The target is glyoxalase from Hyphomicrobiales.

Target sequence: MSKLRHVALIVSDPEASAAFYEKAFGMTRCGTARRGIYMTDGMMNLALLKKEGEKERLGVFHFGMWVEDLDKAEKAIQGAGGSYLTGRPTSPNSFYEAKYRDPDGIVFDVTHTGWAGAKQ

Starting minibinder sequence: SNMTEAELYYVVLSGMDQLADQKQAIEANPNASQKEKEIAAAIEALLAEDDKLFEEYKKTGDVAILEKQLAMIQELRRQQ

Predicted starting complex, target first:
């Protein structure tokens, strides 16, 4: 089983963005990121990450899939024309996000543990 | 590695973000094992070194710095 559960945005001011999503959609804070704020609507994690450096652009940074089984998901990704980048966990309790690209080069995360505030 | 600079940037920055989340979760857990505490300390040291490297990357644009940052993430994961 697989579910879309995470979207990361690069924003100029995470506090201002959080206030916007709170006011517009009733989203709530559900955690702190290294460079921003995690928001939730009860289903999804929306990461609001502060832009770092000139090469990073405001916009959608990546998305993340929750999967029941990492090995099955990796086989399915690779069989559909995606490729592995890095980050497969080394143990069942690892907190890592595996990272892949789709056939167009769109990058995404895969985890079996989920994200803050997201429904599993 | 066959990653473009954009892909390296993605995996490095998102990797550092995820490691910081891992450290925070360990620190918030009163029942964290000694191994988990050692992992959190290793992440803290890695993030401190990464801050210096990323400042240099921002100044120079040298992709070799991103490759070094990725190697640091991979080595820390291998040790866990």
């Amino acid at each position: 089983m697989s579910k879309l559960r995470h979207v990361a945005l690069i924003v100029s001011d995470p506090e201002a963005s959080a206030a916007f999503y709170e006011k517009a959609f009733g989203m709530t804070r559900c955690g702190t990121a290294r460079r921003g704020i995690y928001m939730t609507d009860g289903m999804m994690n929306l990461a609001l990450l502060k832009k770092e450096g000139e090469k990073e652009r405001l916009g959608v940074f990546h998305f993340g899939m929750w999967v029941e089984d990492l090995d099955k998901a990796e086989k399915a990704i690779q069989g559909a024309g995606g490729s592995y980048l890095t980050g497969r966990p080394t143990s069942p309790n690892s907190f890592y996000e595996a990272k892949y690209r789709d056939p167009d080069g769109i990058v995404f995360d895969v985890t079996h543990t989920g994200w803050a505030g997201a429904k599993q | 590695s066959n990653m473009t600079e954009a892909e390296l940037y993605y995996v490095v920055l998102s990797g550092m973000d995820q490691l910081a989340d891992q450290k925070q979760a360990i620190e918030a857990n009163p029942n964290a094992s000694q191994k988990e505490k050692e992992i959190a300390a290793a992440i803290e040291a890695l993030l401190a070194e990464d801050d210096k490297l990323f400042e240099e990357y921002k100044k120079t644009g040298d992709v070799a710095i991103l490759e070094k940052q990725l190697a640091m993430i991979q080595e820390l994961r291998r040790q866990q």

All structures and binding effects described here are computed predictions, not measurements.

The first mutant is S14D, in the binder's first helix, where S14 hydrogen-bonds to target K99. Due to S14D, the predicted interaction is reinforced, and this mutant becomes the current lead. D14 rests against K99 and forms a salt bridge with it, which probably outweighs the repulsion from nearby target E97 and D109.

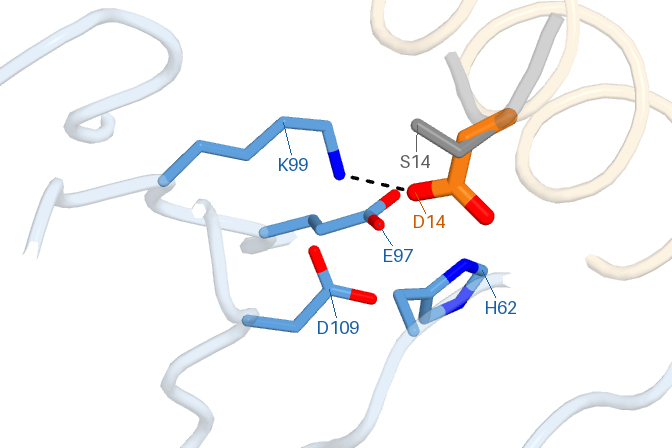
S14D near target H62, E97, K99 and D109, with the old side chain gray, the new one orange and target residues blue. Dashes in these pictures mark polar contacts in a single prediction; the text goes by what most predictions agree on, which may be fewer bonds.

One turn along the helix, D17T replaces an aspartate that forms salt bridges with target R34 and R35. With D17T, the modeled complex seems more loosely bound, so D17 stays. Threonine only grazes target A33, R34 and Y38. Binder D50 and D51 now pair with R34, but apparently cannot make up for the lost bridges.

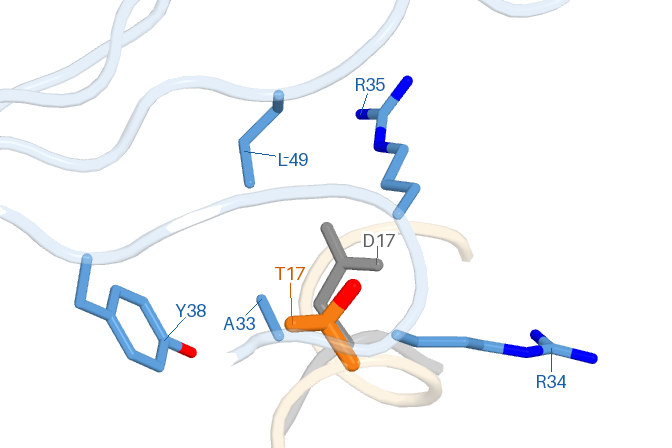
D17T with target A33, R34, R35 and Y38.

D14Y/Q18Y alters both the aspartate paired with target K99 and a first-helix glutamine that contacts target Y96 and hydrogen-bonds to E97. The modeled complex suggests that D14Y/Q18Y, versus the current lead, greatly loosens binding. Both tyrosines find packing and hydrogen bonds, Y14 around target E97 and Y18 around F95. Losing the K99 salt bridge is a plausible cause, though neither mutation is tested alone.

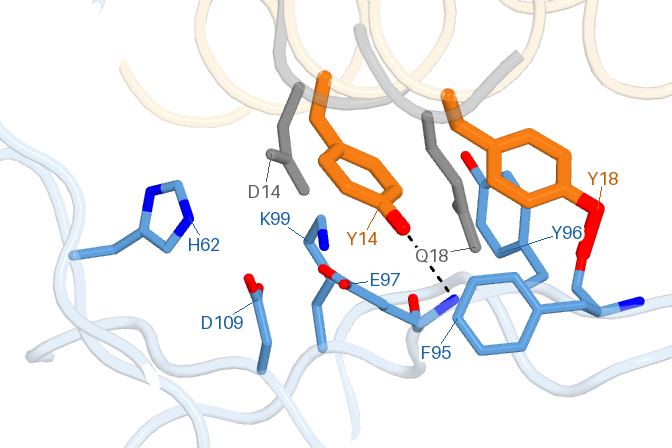
D14Y/Q18Y with target F95, Y96, E97 and K99.

L13I/D14E lengthens that same aspartate and changes its neighbor, which lightly touches target R34, R35 and E52. If the binder undergoes L13I/D14E, the complex is expected to form far less readily. I13 makes little contact, while E14 lies against target F61 and H62, without the K99 bridge but still near E97 and D109. The longer acid may keep the repulsion while losing the attraction, although I13 could also contribute.

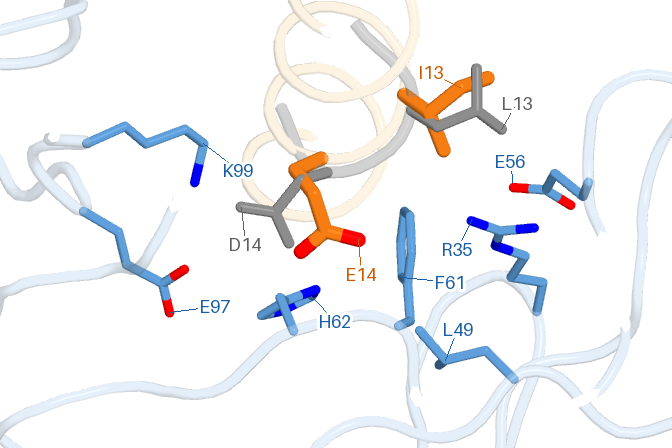
L13I/D14E with target R35, F61, H62, E97 and K99.

A20S adds a hydroxyl to a first-helix alanine that sits against target R34. When A20S is introduced, predicted binding is essentially no different, and the current lead keeps its alanine. Serine makes the same contact, suggesting that either small side chain fits.

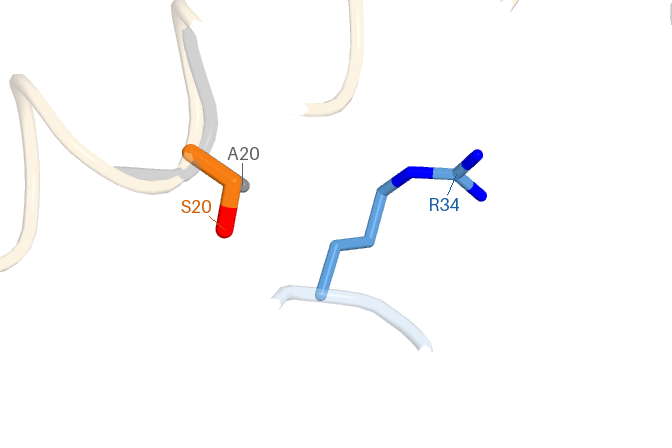
A20S beside target R34.

L13A trims the leucine that brushes target R34, R35 and E52. For the L13A variant, the computed strength of binding shrinks. Alanine still skims the arginines, but binder M16 loses its packing against R34, and binder Q74 its hydrogen bond to target T86. Despite its light contacts, leucine may help hold the surrounding interface in place.

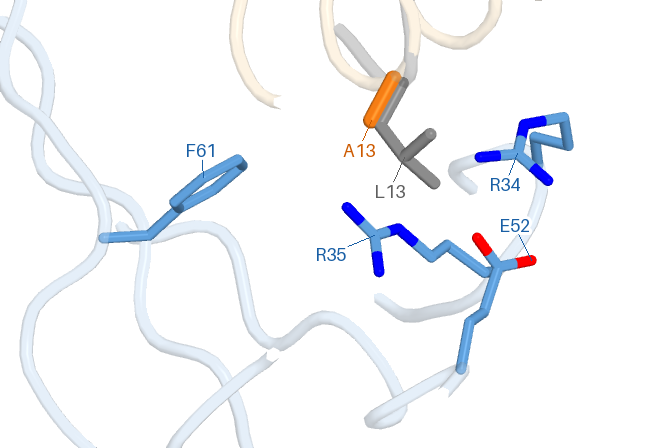
L13A with target R34, R35, E52 and F61.

V11L/Y57W enlarges a first-helix valine packed against target T86 and K99, and a second-helix tyrosine that just reaches target K55. Due to V11L/Y57W, the modeled interaction is undermined. L11 adds contact with target L85 and W57 settles against K55, but binder D14 no longer packs against K99, and binder N2 and M3 lose contacts too. The added bulk may shift how the first helix sits.

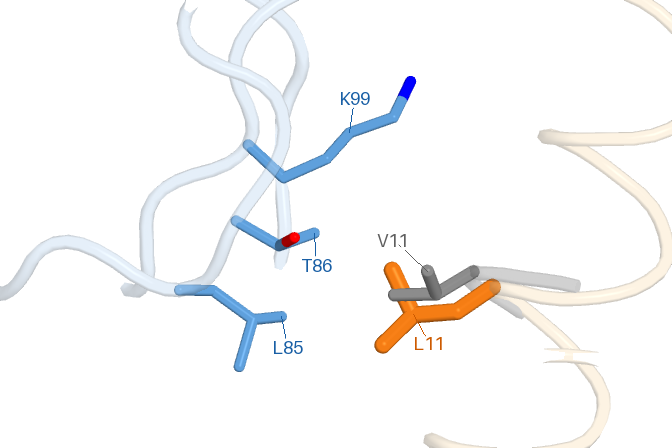
V11L with target L85, T86 and K99.

Y9N/A20G shrinks two first-helix residues: Y9, which hydrogen-bonds to the backbone of target E52 and leans on E56, and A20, beside target R34. With Y9N/A20G, the predicted complex seems much more loosely bound. N9 hardly reaches E56, G20 has no lasting contact, and binder D17 loses its bridge to R34. Lost contacts and glycine's tendency to destabilize helices may both matter.

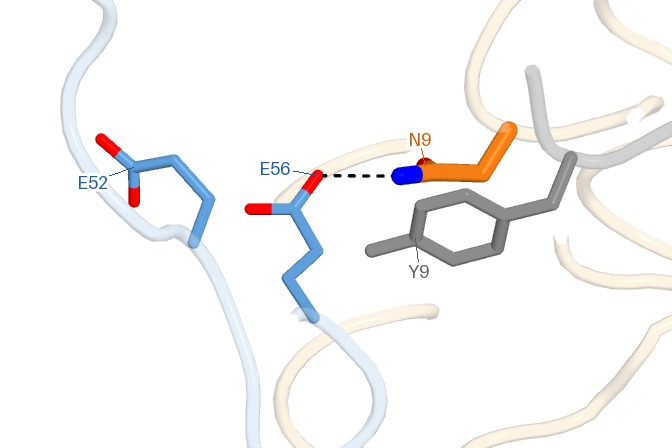
Y9N with target E52 and E56.

Y9E/M16K replaces the same tyrosine, along with a first-helix methionine lying against target R34. The modeled complex suggests that Y9E/M16K greatly tightens binding, and both mutations join S14D in the current lead. E9 nestles against the target's G53–K55 loop and hydrogen-bonds to the backbone of E54 and K55, while binder E5 and A6 gain packing against K55. K16 still contacts R34 despite their like charges. Carboxylates accept hydrogen bonds well from backbone amides, which offers an explanation, but the two mutations' contributions cannot be separated.

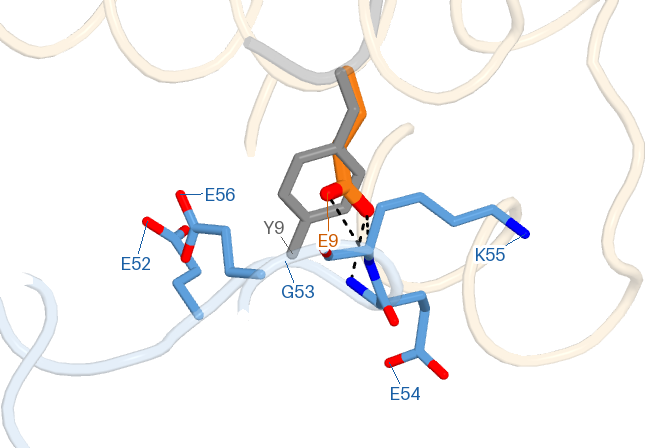
Y9E with target E52, G53, E54, K55 and E56.

K58E reverses the charge of a second-helix lysine resting on target E54. If the binder undergoes K58E, the complex is predicted to form less readily, so K58 remains. E58 touches target G53 and hydrogen-bonds to the E54 backbone, but binder E5, A6 and E9 each lose some packing against that loop. Another negative charge may be unwelcome beside this acidic stretch.

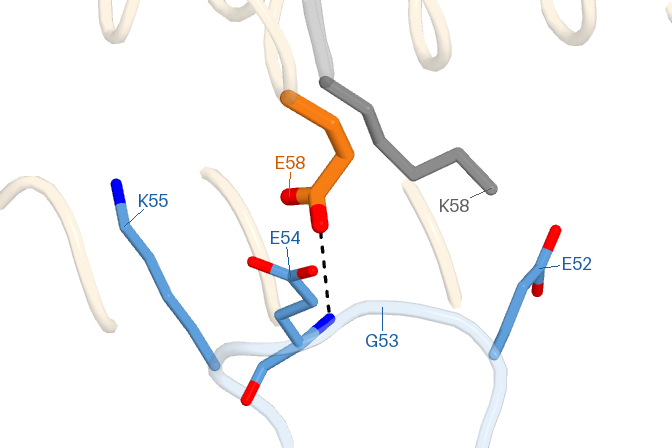
K58E with target E52, G53, E54 and K55.

I26L/A41E changes residues in the first and second helices, neither in sustained contact with the target. When I26L/A41E is introduced, the computed complex is about as tight as before, and the pair is not adopted. The new side chains also stay clear of the target, which probably explains the result.

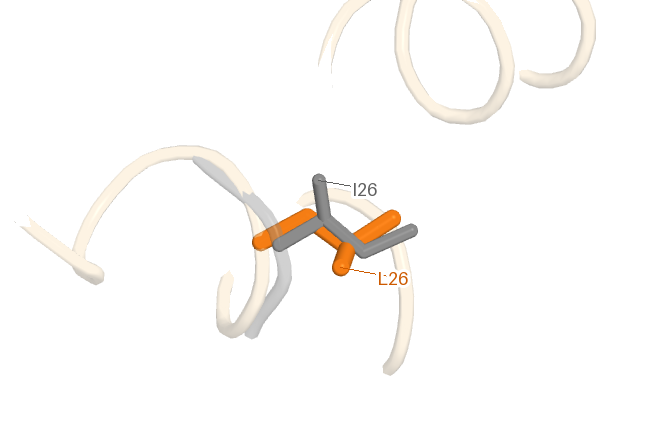
I26L, with no target residue near enough to draw.

R78K swaps a third-helix arginine that has no stable target contact. For the R78K variant, the predicted strength of binding persists, and the current lead stands. Lysine only grazes target T90, and binder E7 gains contact with target V107, changes apparently too minor to matter.

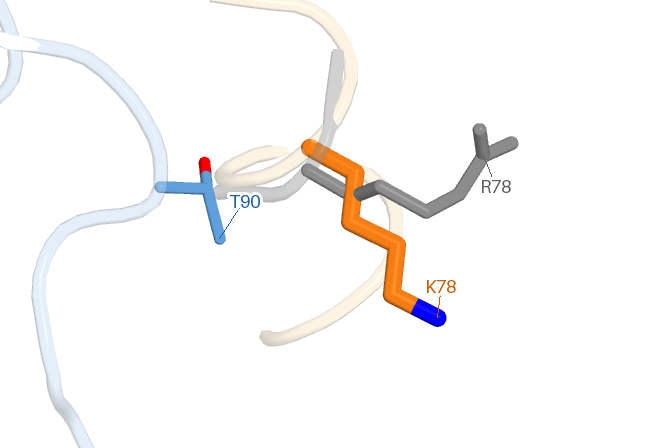
R78K near target T90.

Q24F replaces a first-helix glutamine that hydrogen-bonds to the backbone of target T32. Q24F leaves the modeled interaction undisturbed and is not kept. The ring lies against target T32 and R34, so packing may compensate for the missing hydrogen bond.

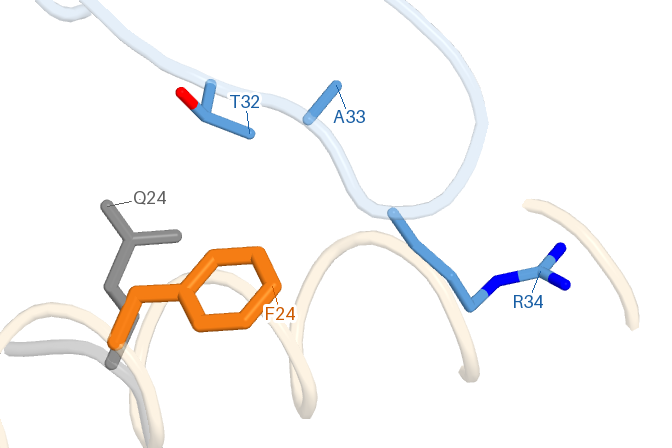
Q24F with target T32, A33 and R34.

Q24M exchanges that same T32-bonded glutamine for a flexible, nonpolar side chain. With Q24M, the predicted complex seems about as tightly bound, and Q24 again stays. Methionine contacts target T32 and A33, apparently another even trade of hydrogen bonding for packing.

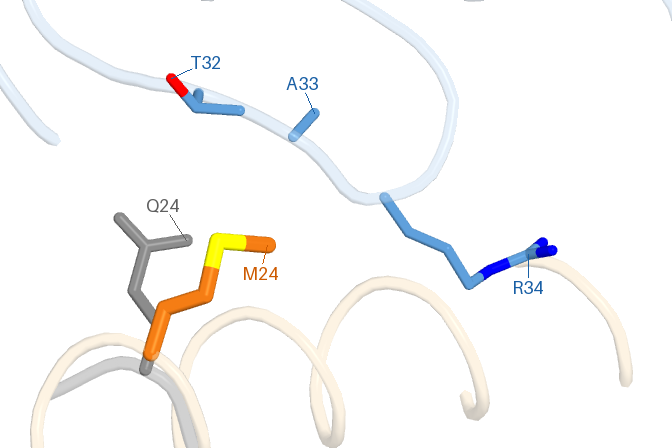
Q24M with target T32, A33 and R34.

R78F puts an aromatic ring in place of the unengaged third-helix arginine. The modeled complex suggests that R78F, versus the current lead, does not appreciably change binding, and it is not carried forward. F78 does pack against target T90, but this contact may be too peripheral to help.

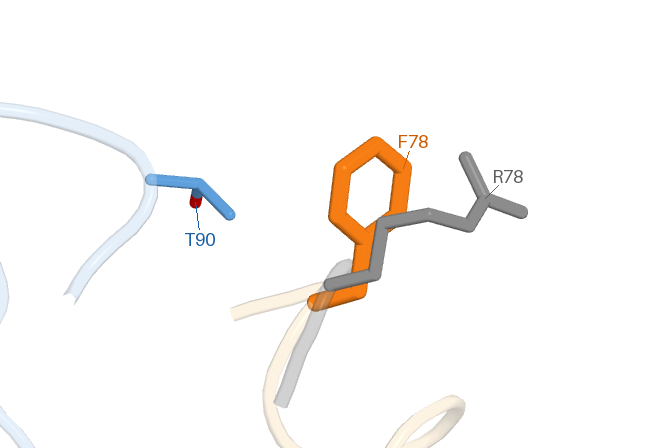
R78F near target T90.

Y57K/Q80N changes the second-helix tyrosine, now packed against target E54, and the binder's terminal glutamine, which brushes target Y96. If the binder undergoes Y57K/Q80N, the complex is expected to form less readily. K57 makes a salt bridge with E54, and N80 faintly touches target S91 and Y96. Binder E5 and E9 now lie close to the like-charged E54, so repulsion and lost aromatic packing may outweigh the new bridge, though N80 could play a part.

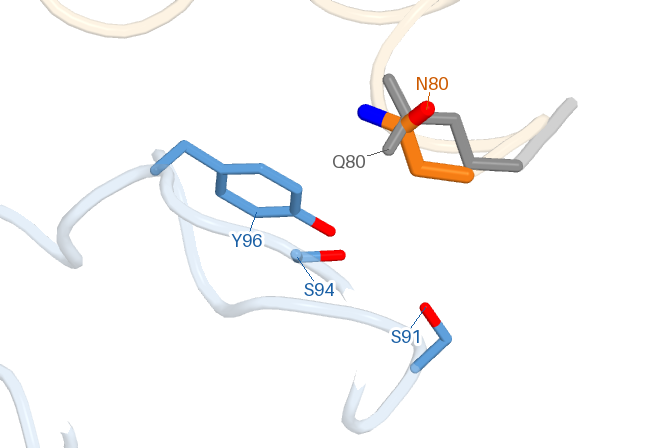
Q80N with target S91, S94 and Y96.

The best design overall is Y9E/S14D/M16K. It is predicted to bind far better than the starting minibinder, with a confidently modeled interface.

Final sequence: SNMTEAELEYVVLDGKDQLADQKQAIEANPNASQKEKEIAAAIEALLAEDDKLFEEYKKTGDVAILEKQLAMIQELRRQQ

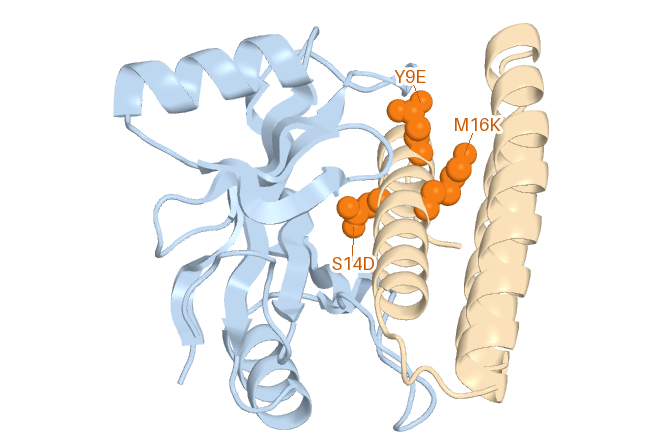
The final complex, with the target pale blue, the binder pale orange and the side chains changed by Y9E/S14D/M16K as orange spheres.

Against this target, the predictions favor a binder whose first helix carries the interface with well-placed acids: aspartate at 14 for target K99, aspartate at 17 for target R34 and R35, and glutamate at 9 for the backbone of target E54 and K55, this last tested only together with lysine at 16. Leucine is preferred to alanine at 13, and a small alanine or serine suits 20. Binder Y10, lying against target F61, H62, K99 and V107, also looks central, although it is never varied. On the second helix, the predictions favor keeping Y57 and K58 against target E54.

Binder positions 24, 26, 41 and 78 tolerate the substitutions tried, without predicted gain. The changes to avoid are removing the charge at 17, trimming 13 and placing an acid at 58. On the less direct evidence of paired mutations, the predictions also disfavor larger side chains at 11, 14 and 18, tryptophan or lysine at 57, and asparagine at 9 with glycine at 20.